# Reviewing a nanobody against a DUF3617 family protein

The target is a DUF3617 family protein from Alphaproteobacteria, possibly a single domain of it. The binding site is a surface of beta strands and adjoining loops, where aromatic and aliphatic side chains lie among several arginines.

Target sequence: MFGQLRPGTWGIRERGEDRARRVCLRSERDLVQLRHRGQSCRRIVIEDNASAATIQYSCGGSGYGRTSIRRESPDLVQLRTDGFDGGAPFSFEAEGRRVGDCR

Starting nanobody: QVQLQESGGGLVQAGGSLRLSCAASGRTDSMDFMGWFRQAPGKEREFVTAILFIGGITNYADSVKGRFTISRDNAKNTAYLQMNSLKPEDTAVYYCAGNDSPSGLSKPMKIYWGQGTQVTVSS

A model of the two together, with the target as the first chain:
Amino acid sequence: MFGQLRPGTWGIRERGEDRARRVCLRSERDLVQLRHRGQSCRRIVIEDNASAATIQYSCGGSGYGRTSIRRESPDLVQLRTDGFDGGAPFSFEAEGRRVGDCR
Amino acid sequence: QVQLQESGGGLVQAGGSLRLSCAASGRTDSMDFMGWFRQAPGKEREFVTAILFIGGITNYADSVKGRFTISRDNAKNTAYLQMNSLKPEDTAVYYCAGNDSPSGLSKPMKIYWGQGTQVTVSS
């Protein structure tokens, strides 16, 4: 799935939010670890095919997450991520759309 | 639905040990993790430990590493927390957590919580 995505800067917009957060897609963790960005976490691939992926990841005491991603095009994904950031649960859907090159 | 029930809490002297249990019942076939959180009076709930069923990955808060051990009995859908070398700062209500992890984007992962069990560590 991730090899089918165009590299570059992606806007990630959580459902119900007006603004998108920009992310430079350098590796799959940039879309997977939205609440644990920049952390080196252990990952388990649950599913990974041409159009979809589901990844579980664990960041030790910082928590864990599960991210499901469906590719609609090389520039567009729908995702859902659930887990814990420390003791705080998170659960949200988001749309990722490629918006340009990374700087 | 998943239901979680903690047991094994109580009063213990500093330096002592306790073993907590969390039994999961109901529709448990979609669970893929179990864990423990704690909340002391006047503080936010904090992560203690979890075990991911696939891969057997365990994680610990820094404050409990080396003292606490999580394990799971797959056949009984039960997680255990062995707490050794207890300190007064470990005093809290301990909550078990687990999930319902449906596949794909159509359903959110549901988090289930136990009612909590009190652990009190006296000096």
């Amino acid at each position: 799935m991730f090899g089918q995505l165009r590299p570059g800067t992606w806007g990630i917009r959580e459902r119900g939010e007006d603004r998108a957060r920009r992310v430079c897609l350098r590796s799959e963790r940039d879309l997977v670890q939205l609440r644990h960005r920049g952390q080196s976490c252990r990952r388990i691939v649950i599913e990974d095919n041409a159009s979809a992926a589901t990844i579980q990841y664990s960041c030790g005491g910082s928590g864990y997450g599960r991210t499901s991603i469906r590719r609609e095009s090389p520039d567009l994904v729908q995702l859902r991520t659930d887990g814990f950031d420390g003791g705080a649960p998170f659960s949200f859907e988001a749309e990722g759309r490629r918006v340009g090159d990374c700087r | 639905q998943v239901q979680l029930q903690e047991s094994g809490g109580g009063l213990v002297q500093a330096g002592g040990s306790l073993r907590l249990s969390c039994a999961a019942s109901g529709r448990t076939d979609s669970m893929d993790f179990m864990g423990w959180f704690r909340q002391a009076p006047g503080k936010e709930r904090e992560f203690v430990t979890a075990i991911l069923f696939i891969g057997g990955i365990t994680n610990y808060a820094d404050s409990v590493k080396g003292r606490f051990t999580i394990s799971r009995d797959n056949a009984k859908n039960t997680a255990y927390l062995q707490m050794n070398s207890l300190k007064p700062e470990d005093t809290a209500v301990y909550y078990c957590a687990g999930n319902d992890s449906p596949s794909g984007l159509s359903k959110p992962m549901k988090i289930y919580w136990g009612q909590g069990t009190q652990v009190t560590v006296s000096s």

All structures and outcomes described here are predicted by computation, and none comes from an experiment. Residues are numbered sequentially along each chain, without an antibody numbering scheme.

At the start, the binder's Phe33, Phe37, Ile111 and Trp113 gather around target Phe84. CDR2 lies against target Arg42, Ile44 and Ile46, while Leu105 in CDR3 rests on target Ser68, Arg70, Gln78, Leu79 and Arg80. Each mutant is made from the best design so far, the incumbent, and compared with it.

## K107R

Exchanging Lys107 in CDR3 for arginine is predicted to stabilize the complex. Both side chains only graze target Arg80, and the positive charge is retained. The visible gain is nearby, where the backbone of binder Gly104 forms a hydrogen bond to target Ser68, so the benefit may come from how the loop settles. The mutant becomes the incumbent.

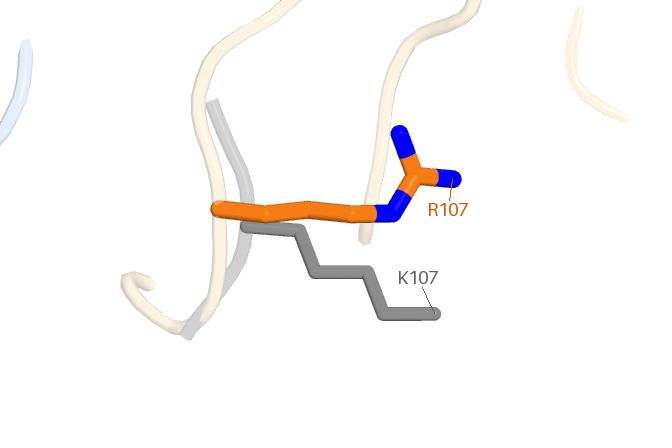
K107R, with the old side chain gray and the new one orange; target residues, blue in close-ups, are too distant to appear here. In every panel, a dashed line is a polar contact in that particular model; the text counts only contacts that most of the models share.

## I54T/G104V/P108V

Predicted binding is sharply reduced, and the mutant cannot be placed reliably on the target. In the incumbent, Ile54 covers target Ile44 and Ile46, the Gly104 backbone bonds to target Ser68, and Pro108 leans on target Arg80. Threonine offers less hydrophobic surface, and the valines could reshape CDR3, but their effects cannot be separated. None is kept.

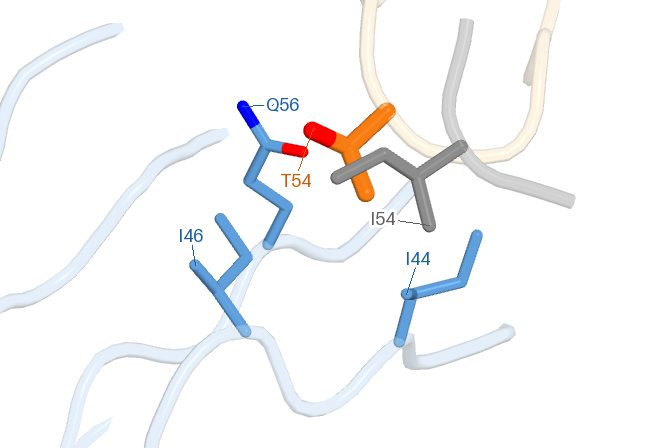
I54T beside target Ile44, Ile46 and Gln56.

## T58R

With arginine in place of Thr58 in CDR2, predicted binding is improved. Neither residue makes a lasting contact with the target, and binder Asp32 loses hydrogen bonds to target Gln56 and Tyr64, so the contacts do not explain the gain. Arg58 is carried forward.

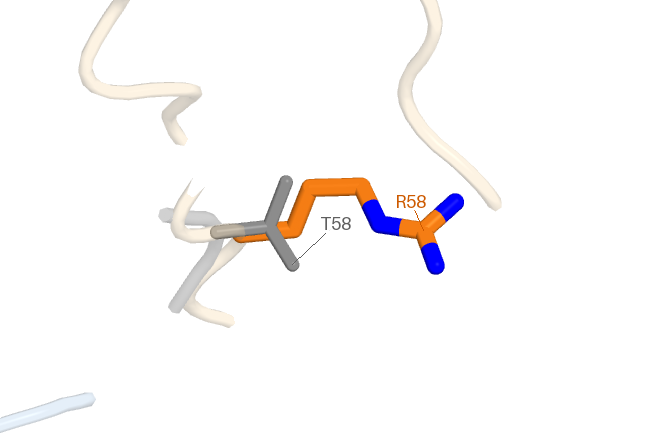
T58R, with no target residue near enough to be drawn.

## N59W/S101G

This pair is predicted to destabilize the complex. Binder Asn59 hydrogen-bonds to target Ser58 and touches Gly60, whereas tryptophan gives up both to lie against target Tyr64. Binder position 101 only brushes target Arg66, as serine or glycine. Binder Ile57 and Leu105 also lose touch with target Arg42 and Ser68, respectively. A bulky ring displacing a small polar contact is one plausible cause. The incumbent stays.

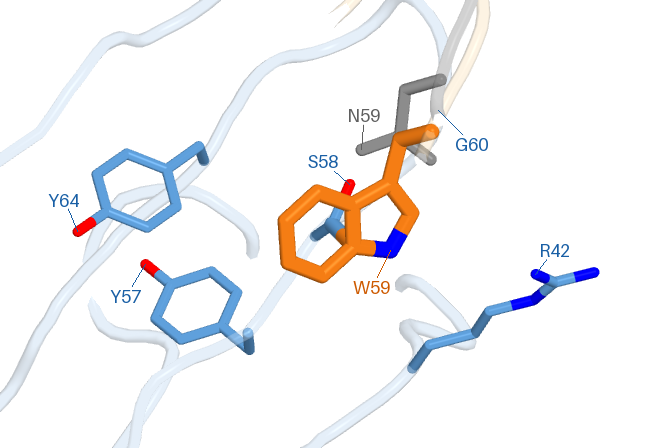
N59W among target Arg42, Tyr57, Ser58, Gly60 and Tyr64.

## L105F/P108Y

These two aromatic replacements in CDR3 are predicted to destabilize the complex severely, leaving no dependable binding arrangement. The incumbent's Leu105 fits among target Ser68, Arg70, Gln78, Leu79 and Arg80, and its Pro108 meets the same Arg80. Larger rings may crowd this patch, or the loop may need the rigidity of proline. Both replacements are dropped.

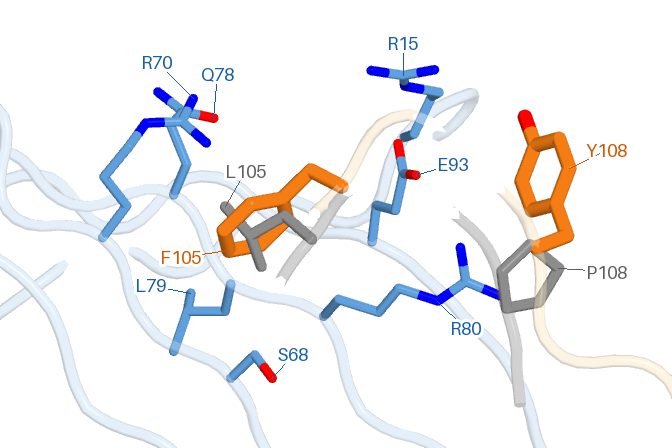
L105F/P108Y with nearby target residues, including Ser68, Arg70, Gln78, Leu79 and Arg80.

## N59Q

Predicted binding is essentially unchanged when binder Asn59 becomes glutamine. The longer amide keeps the hydrogen bond to target Ser58 and the contact with Gly60, and adds bonds to the backbone of target Gly60 and Gly63. These bring no evident advantage, perhaps because a more flexible side chain costs more to hold still. The incumbent retains Asn59.

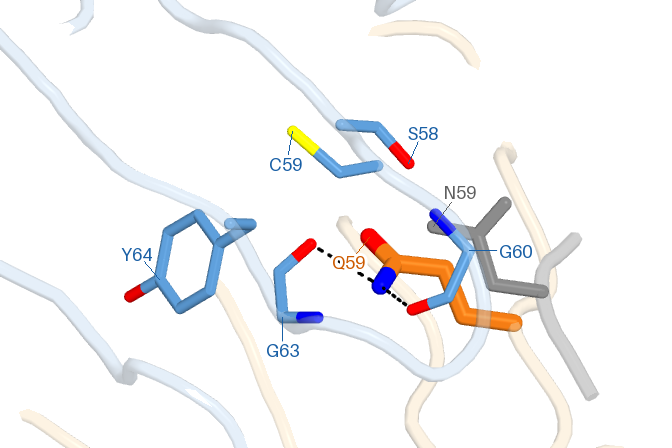
N59Q next to target Ser58, Cys59, Gly60, Gly63 and Tyr64.

## S101F/P102G

Together, these CDR3 replacements are predicted to stabilize the complex. Where binder Ser101 scarcely reaches target Arg66, phenylalanine lies against it, and an aromatic face is a good partner for arginine's flat, charged end. The backbone bond from binder Pro102 to that arginine disappears, and Gly102 has no persistent contact. Glycine might give the ring freedom to settle, though neither replacement is tested alone. Both enter the incumbent.

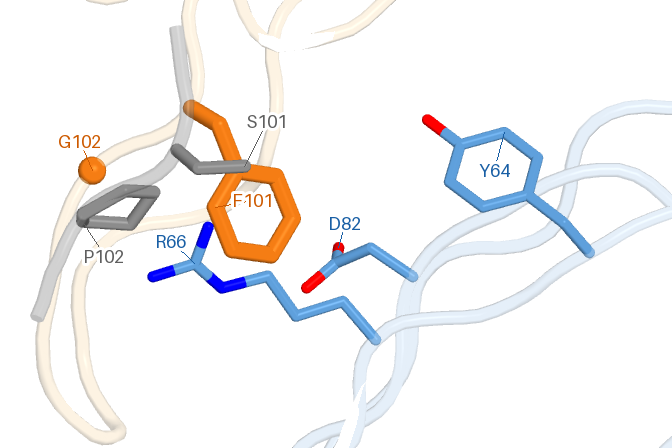
S101F/P102G with target Tyr64, Arg66 and Asp82.

## L52A/G55D/I57T

Predicted binding is improved by this set of CDR2 replacements. Binder Gly55 hardly meets the target, but Asp55 forms a salt bridge with target Arg42 and rests on Ile44. Binder Thr57 keeps isoleucine's contact with Arg42 and adds a hydrogen bond to it, while giving up target Ser58. Shortening binder Leu52 to alanine removes its contact with target Tyr64 and most of that with Gln56.

The neighbours adjust: binder Ala50 reaches target Tyr64, Asn59 bonds to the backbone of target Gly60, Phe33 trades target Phe84 for Gln56, and Ile54 loses target Ile46 and Gln56. The polar pairing with Arg42 plausibly outweighs the losses, although the gain belongs to the set. All three are kept.

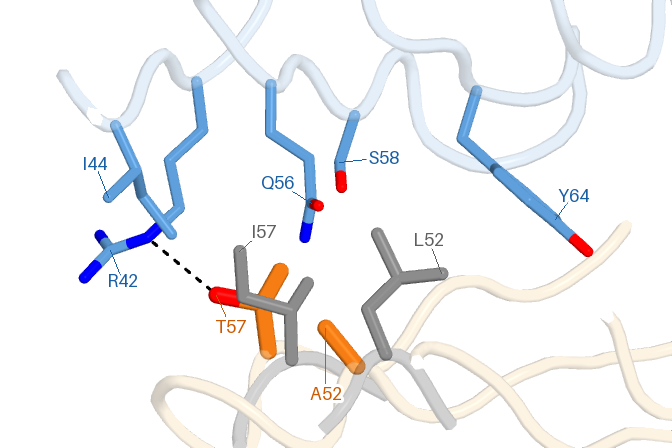
I57T and L52A near target Arg42, Ile44, Gln56, Ser58 and Tyr64.

## N99G/S106G/I111V

For this CDR3 mutant, predicted binding is greatly reduced. Removing the side chain of binder Asn99 removes its hydrogen bond to target Tyr64. Binder Val111 still touches target Phe84 but falls short of Pro89, which isoleucine reaches. Binder Gly106 gains a backbone bond to target Glu93, which serine only skims. Lost contacts and a loop loosened by two more glycines could both contribute. The incumbent stands.

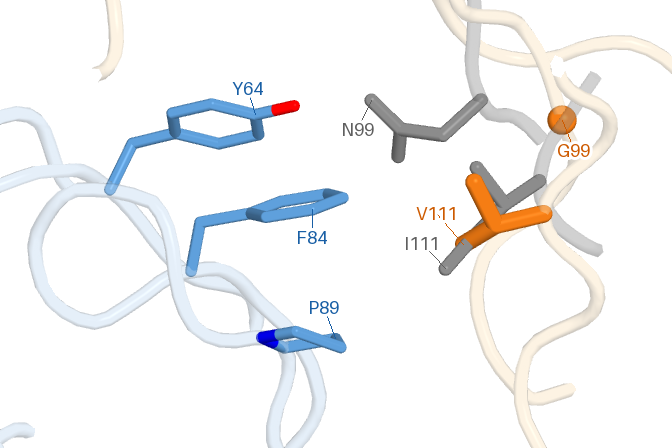
I111V and N99G with target Tyr64, Phe84 and Pro89.

## F101R/M109T

This mutant is predicted to destabilize the complex strongly, and its position on the target is uncertain. The incumbent's Phe101 spans target Tyr64, Gly65, Arg66 and Asp82, while its Met109 lies over target Asp82 and Gly83 and bonds to Asp82 through its backbone. Arginine would bring positive charge near Arg66, and threonine has less reach than methionine, so either could be harmful. Neither is adopted.

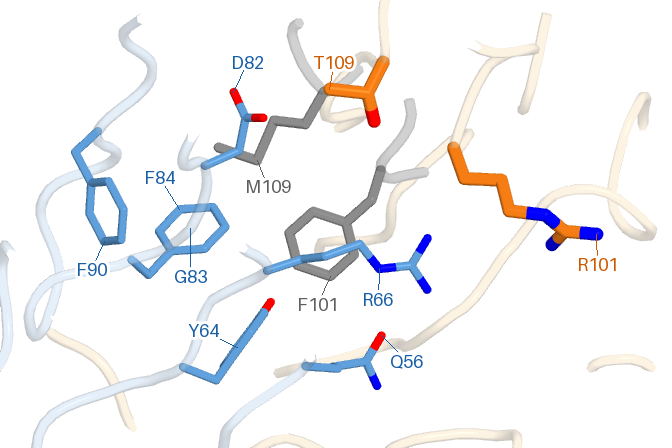
M109T and F101R laid onto the earlier design's pose, with target residues including Tyr64, Arg66, Asp82 and Gly83.

## A52S/F101Y/L105A

Predicted binding is much reduced, with no trustworthy model of the bound mutant. Binder Ala52 has only a glancing contact with target Gln56 to lose. Alanine at binder position 105, however, would leave much of the patch around target Leu79 uncovered, and tyrosine at 101 must accommodate a hydroxyl near target Arg66 and Asp82. These two seem the likelier causes, and all three are discarded.

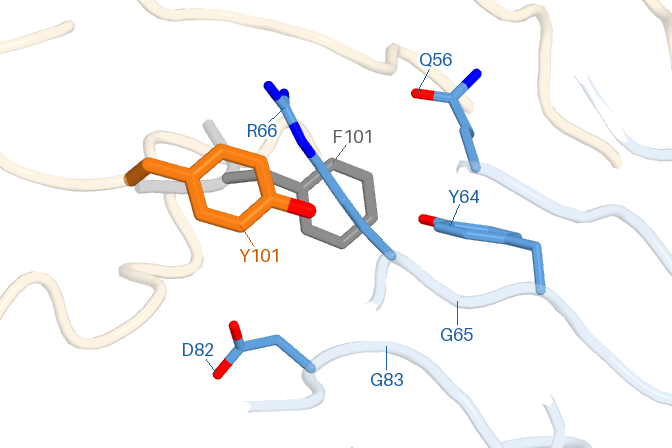
F101Y among target Gln56, Tyr64, Gly65, Arg66, Asp82 and Gly83.

## A50D/D55F/G104P

The combination is predicted to destabilize the complex by a wide margin. Binder Phe55 spreads over target Arg43, Ile44, Gln56, Tyr57 and Ser58, but forfeits the salt bridge to Arg42. Binder Asp50 puts a charge against target Tyr64 where alanine offers a methyl group, and Pro104, like glycine here, touches the target only lightly. Binder Asp32 also loses its salt bridge to target Arg66. Broader contact apparently cannot repay these changes, and the incumbent remains.

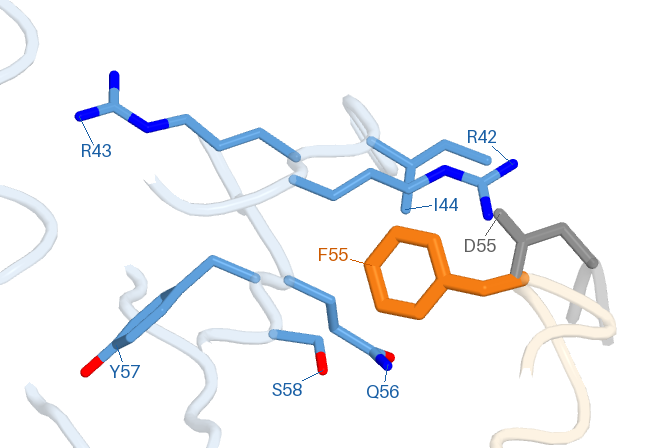
D55F against target Arg42, Arg43, Ile44, Gln56, Tyr57 and Ser58.

## D29S/M31L/S103P

These replacements, two in CDR1 and one in CDR3, are predicted to stabilize the complex. None of the positions holds a steady target contact before or after. Elsewhere, binder Gly104 regains its backbone bond to target Ser68 and Leu105 extends to target Ile69, while Ile111 loses target Pro89. Proline may steady the neighbouring stretch of CDR3, but the CDR1 changes could matter too. The incumbent takes all three.

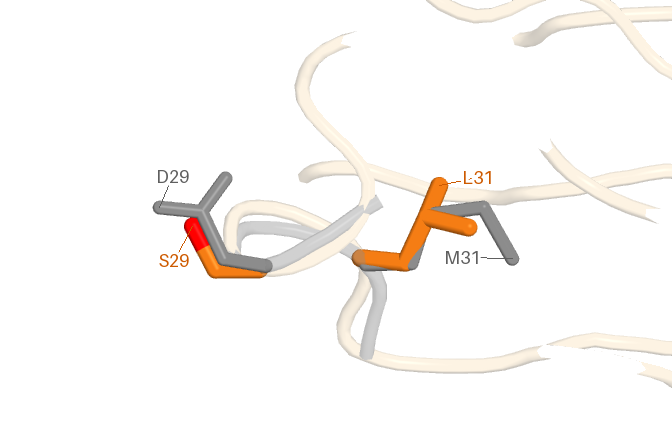
D29S and M31L, with no target residue within drawing distance.

## I54M/N59L/I111W

Predicted binding is heavily reduced, and no convincing complex emerges. In the incumbent, Ile54 touches target Ile44, Asn59 bonds to the backbone of target Gly60, and Ile111 meets target Phe84. A leucine side chain cannot supply that hydrogen bond, and tryptophan may overfill the space around Phe84. The share of each replacement, methionine included, is unknown, and none is retained.

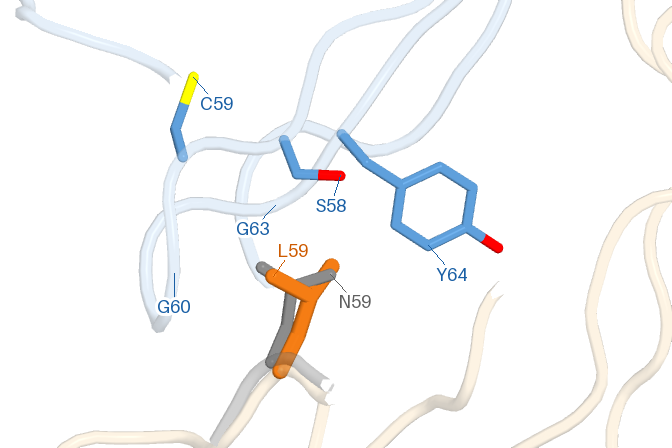
N59L laid onto the earlier design's pose, beside target Ser58, Cys59, Gly60, Gly63 and Tyr64.

## F101R

On its own, arginine at binder position 101 is predicted to destabilize the complex greatly. No reliable pose remains, so this change suffices for such a loss without M109T. Phenylalanine sits between target Tyr64, Gly65, Arg66 and Asp82. Although Asp82 might seem a partner for arginine, losing the ring and placing like charge beside Arg66 probably count for more. Phe101 stays.

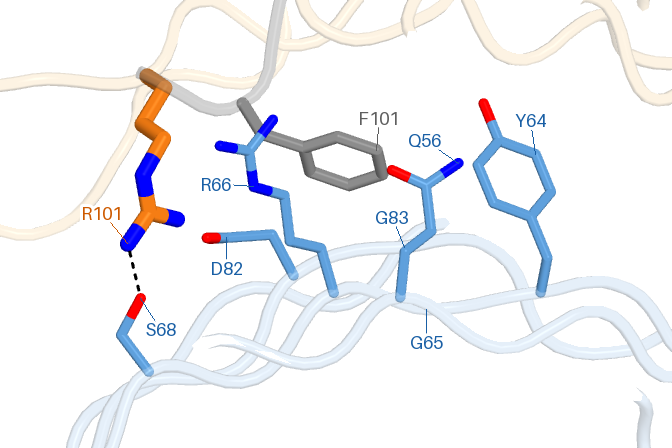
F101R with target residues including Tyr64, Gly65, Arg66 and Asp82.

## D55G/G56D/F101R

Here too predicted binding is steeply reduced, and the bound geometry is unresolved. The acid moves from binder position 55, where it pairs with target Arg42, to position 56, which has no regular target contact in the incumbent. Since F101R alone does comparable damage, the CDR2 changes can only be said to offer no rescue. The mutant is set aside.

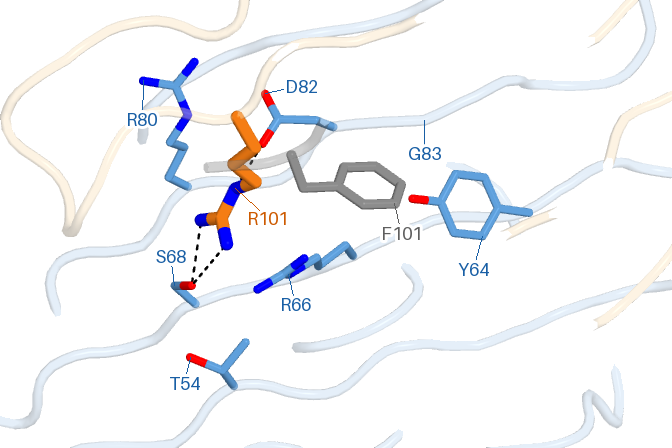
F101R in this mutant, with target residues including Tyr64, Arg66, Arg80 and Asp82.

## N59K/G104I

These two replacements are predicted to destabilize the complex substantially. Binder Lys59 touches target Ser58 and Gly60 but lacks asparagine's bond to the Gly60 backbone. Binder Ile104 meets target Thr54 and loses glycine's bond to Ser68. The backbones of binder Phe101 and Gly102 now bond to target Arg66, while binder Asp32, Ala50 and Thr57 lose contacts with target Arg66, Tyr64 and Arg42, respectively. Such widespread changes suggest that the larger side chains shift the interface. The incumbent holds.

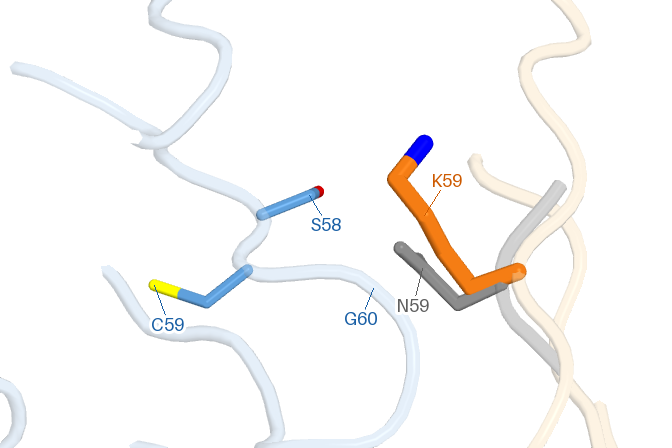
N59K beside target Ser58, Cys59 and Gly60.

## M109K

With lysine replacing binder Met109, predicted binding is drastically reduced and the nanobody finds no well-defined placement. Methionine covers target Asp82 and Gly83, and its hydrogen bond to Asp82 uses backbone atoms that lysine also has. The likely difficulty is burying a charged group where a nonpolar one fits, despite the nearby acid. Met109 is kept.

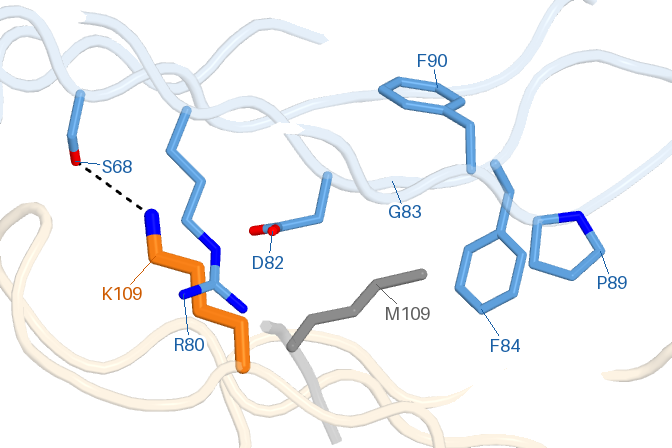
M109K with target residues including Arg80, Asp82, Gly83, Phe84 and Phe90.

## The final design

The best design is the incumbent established by D29S/M31L/S103P, which also carries K107R, T58R, S101F/P102G and L52A/G55D/I57T. Its predicted binding is greatly improved over the starting nanobody, and its interface is modelled with confidence.

Final sequence: QVQLQESGGGLVQAGGSLRLSCAASGRTSSLDFMGWFRQAPGKEREFVTAIAFIDGTRNYADSVKGRFTISRDNAKNTAYLQMNSLKPEDTAVYYCAGNDFGPGLSRPMKIYWGQGTQVTVSS

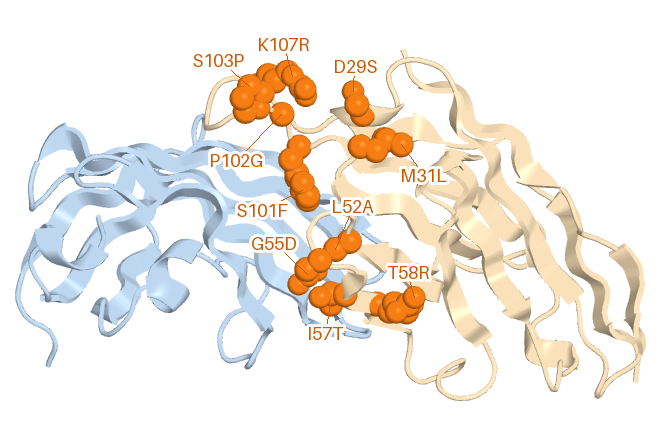
The whole final complex, with the target pale blue, the binder pale orange and side chains that differ from the start as orange spheres.

## What this target wants from a binder

The predictions favor nonpolar CDR3 side chains laid across the target's strands: Phe101 against target Tyr64 and Arg66, Met109 over target Asp82 and Gly83, and Leu105 between target Ser68 and Arg80. Single replacements support the first two, while the case for Leu105 rests on its contacts and on combined changes. Binder Phe37, Ile111 and Trp113 give target Phe84 a hydrophobic surround.

Around these, the predictions favor compact polar partners: Asp55 and Thr57 for target Arg42, Asp32 for target Arg66, Asn99 for target Tyr64, and asparagine or glutamine at binder position 59 for the target backbone near Gly60. Arg58 and Arg107 are also favored, despite little direct side-chain contact.

The clearest thing to avoid is positive charge at binder positions 101 and 109, however near target Asp82 lies. With less certainty, because the changes come in groups, the predictions also disfavor replacing binder Gly104 or Pro108, resizing Leu105 or Ile111, and removing the acid at position 55 or the amide at 59.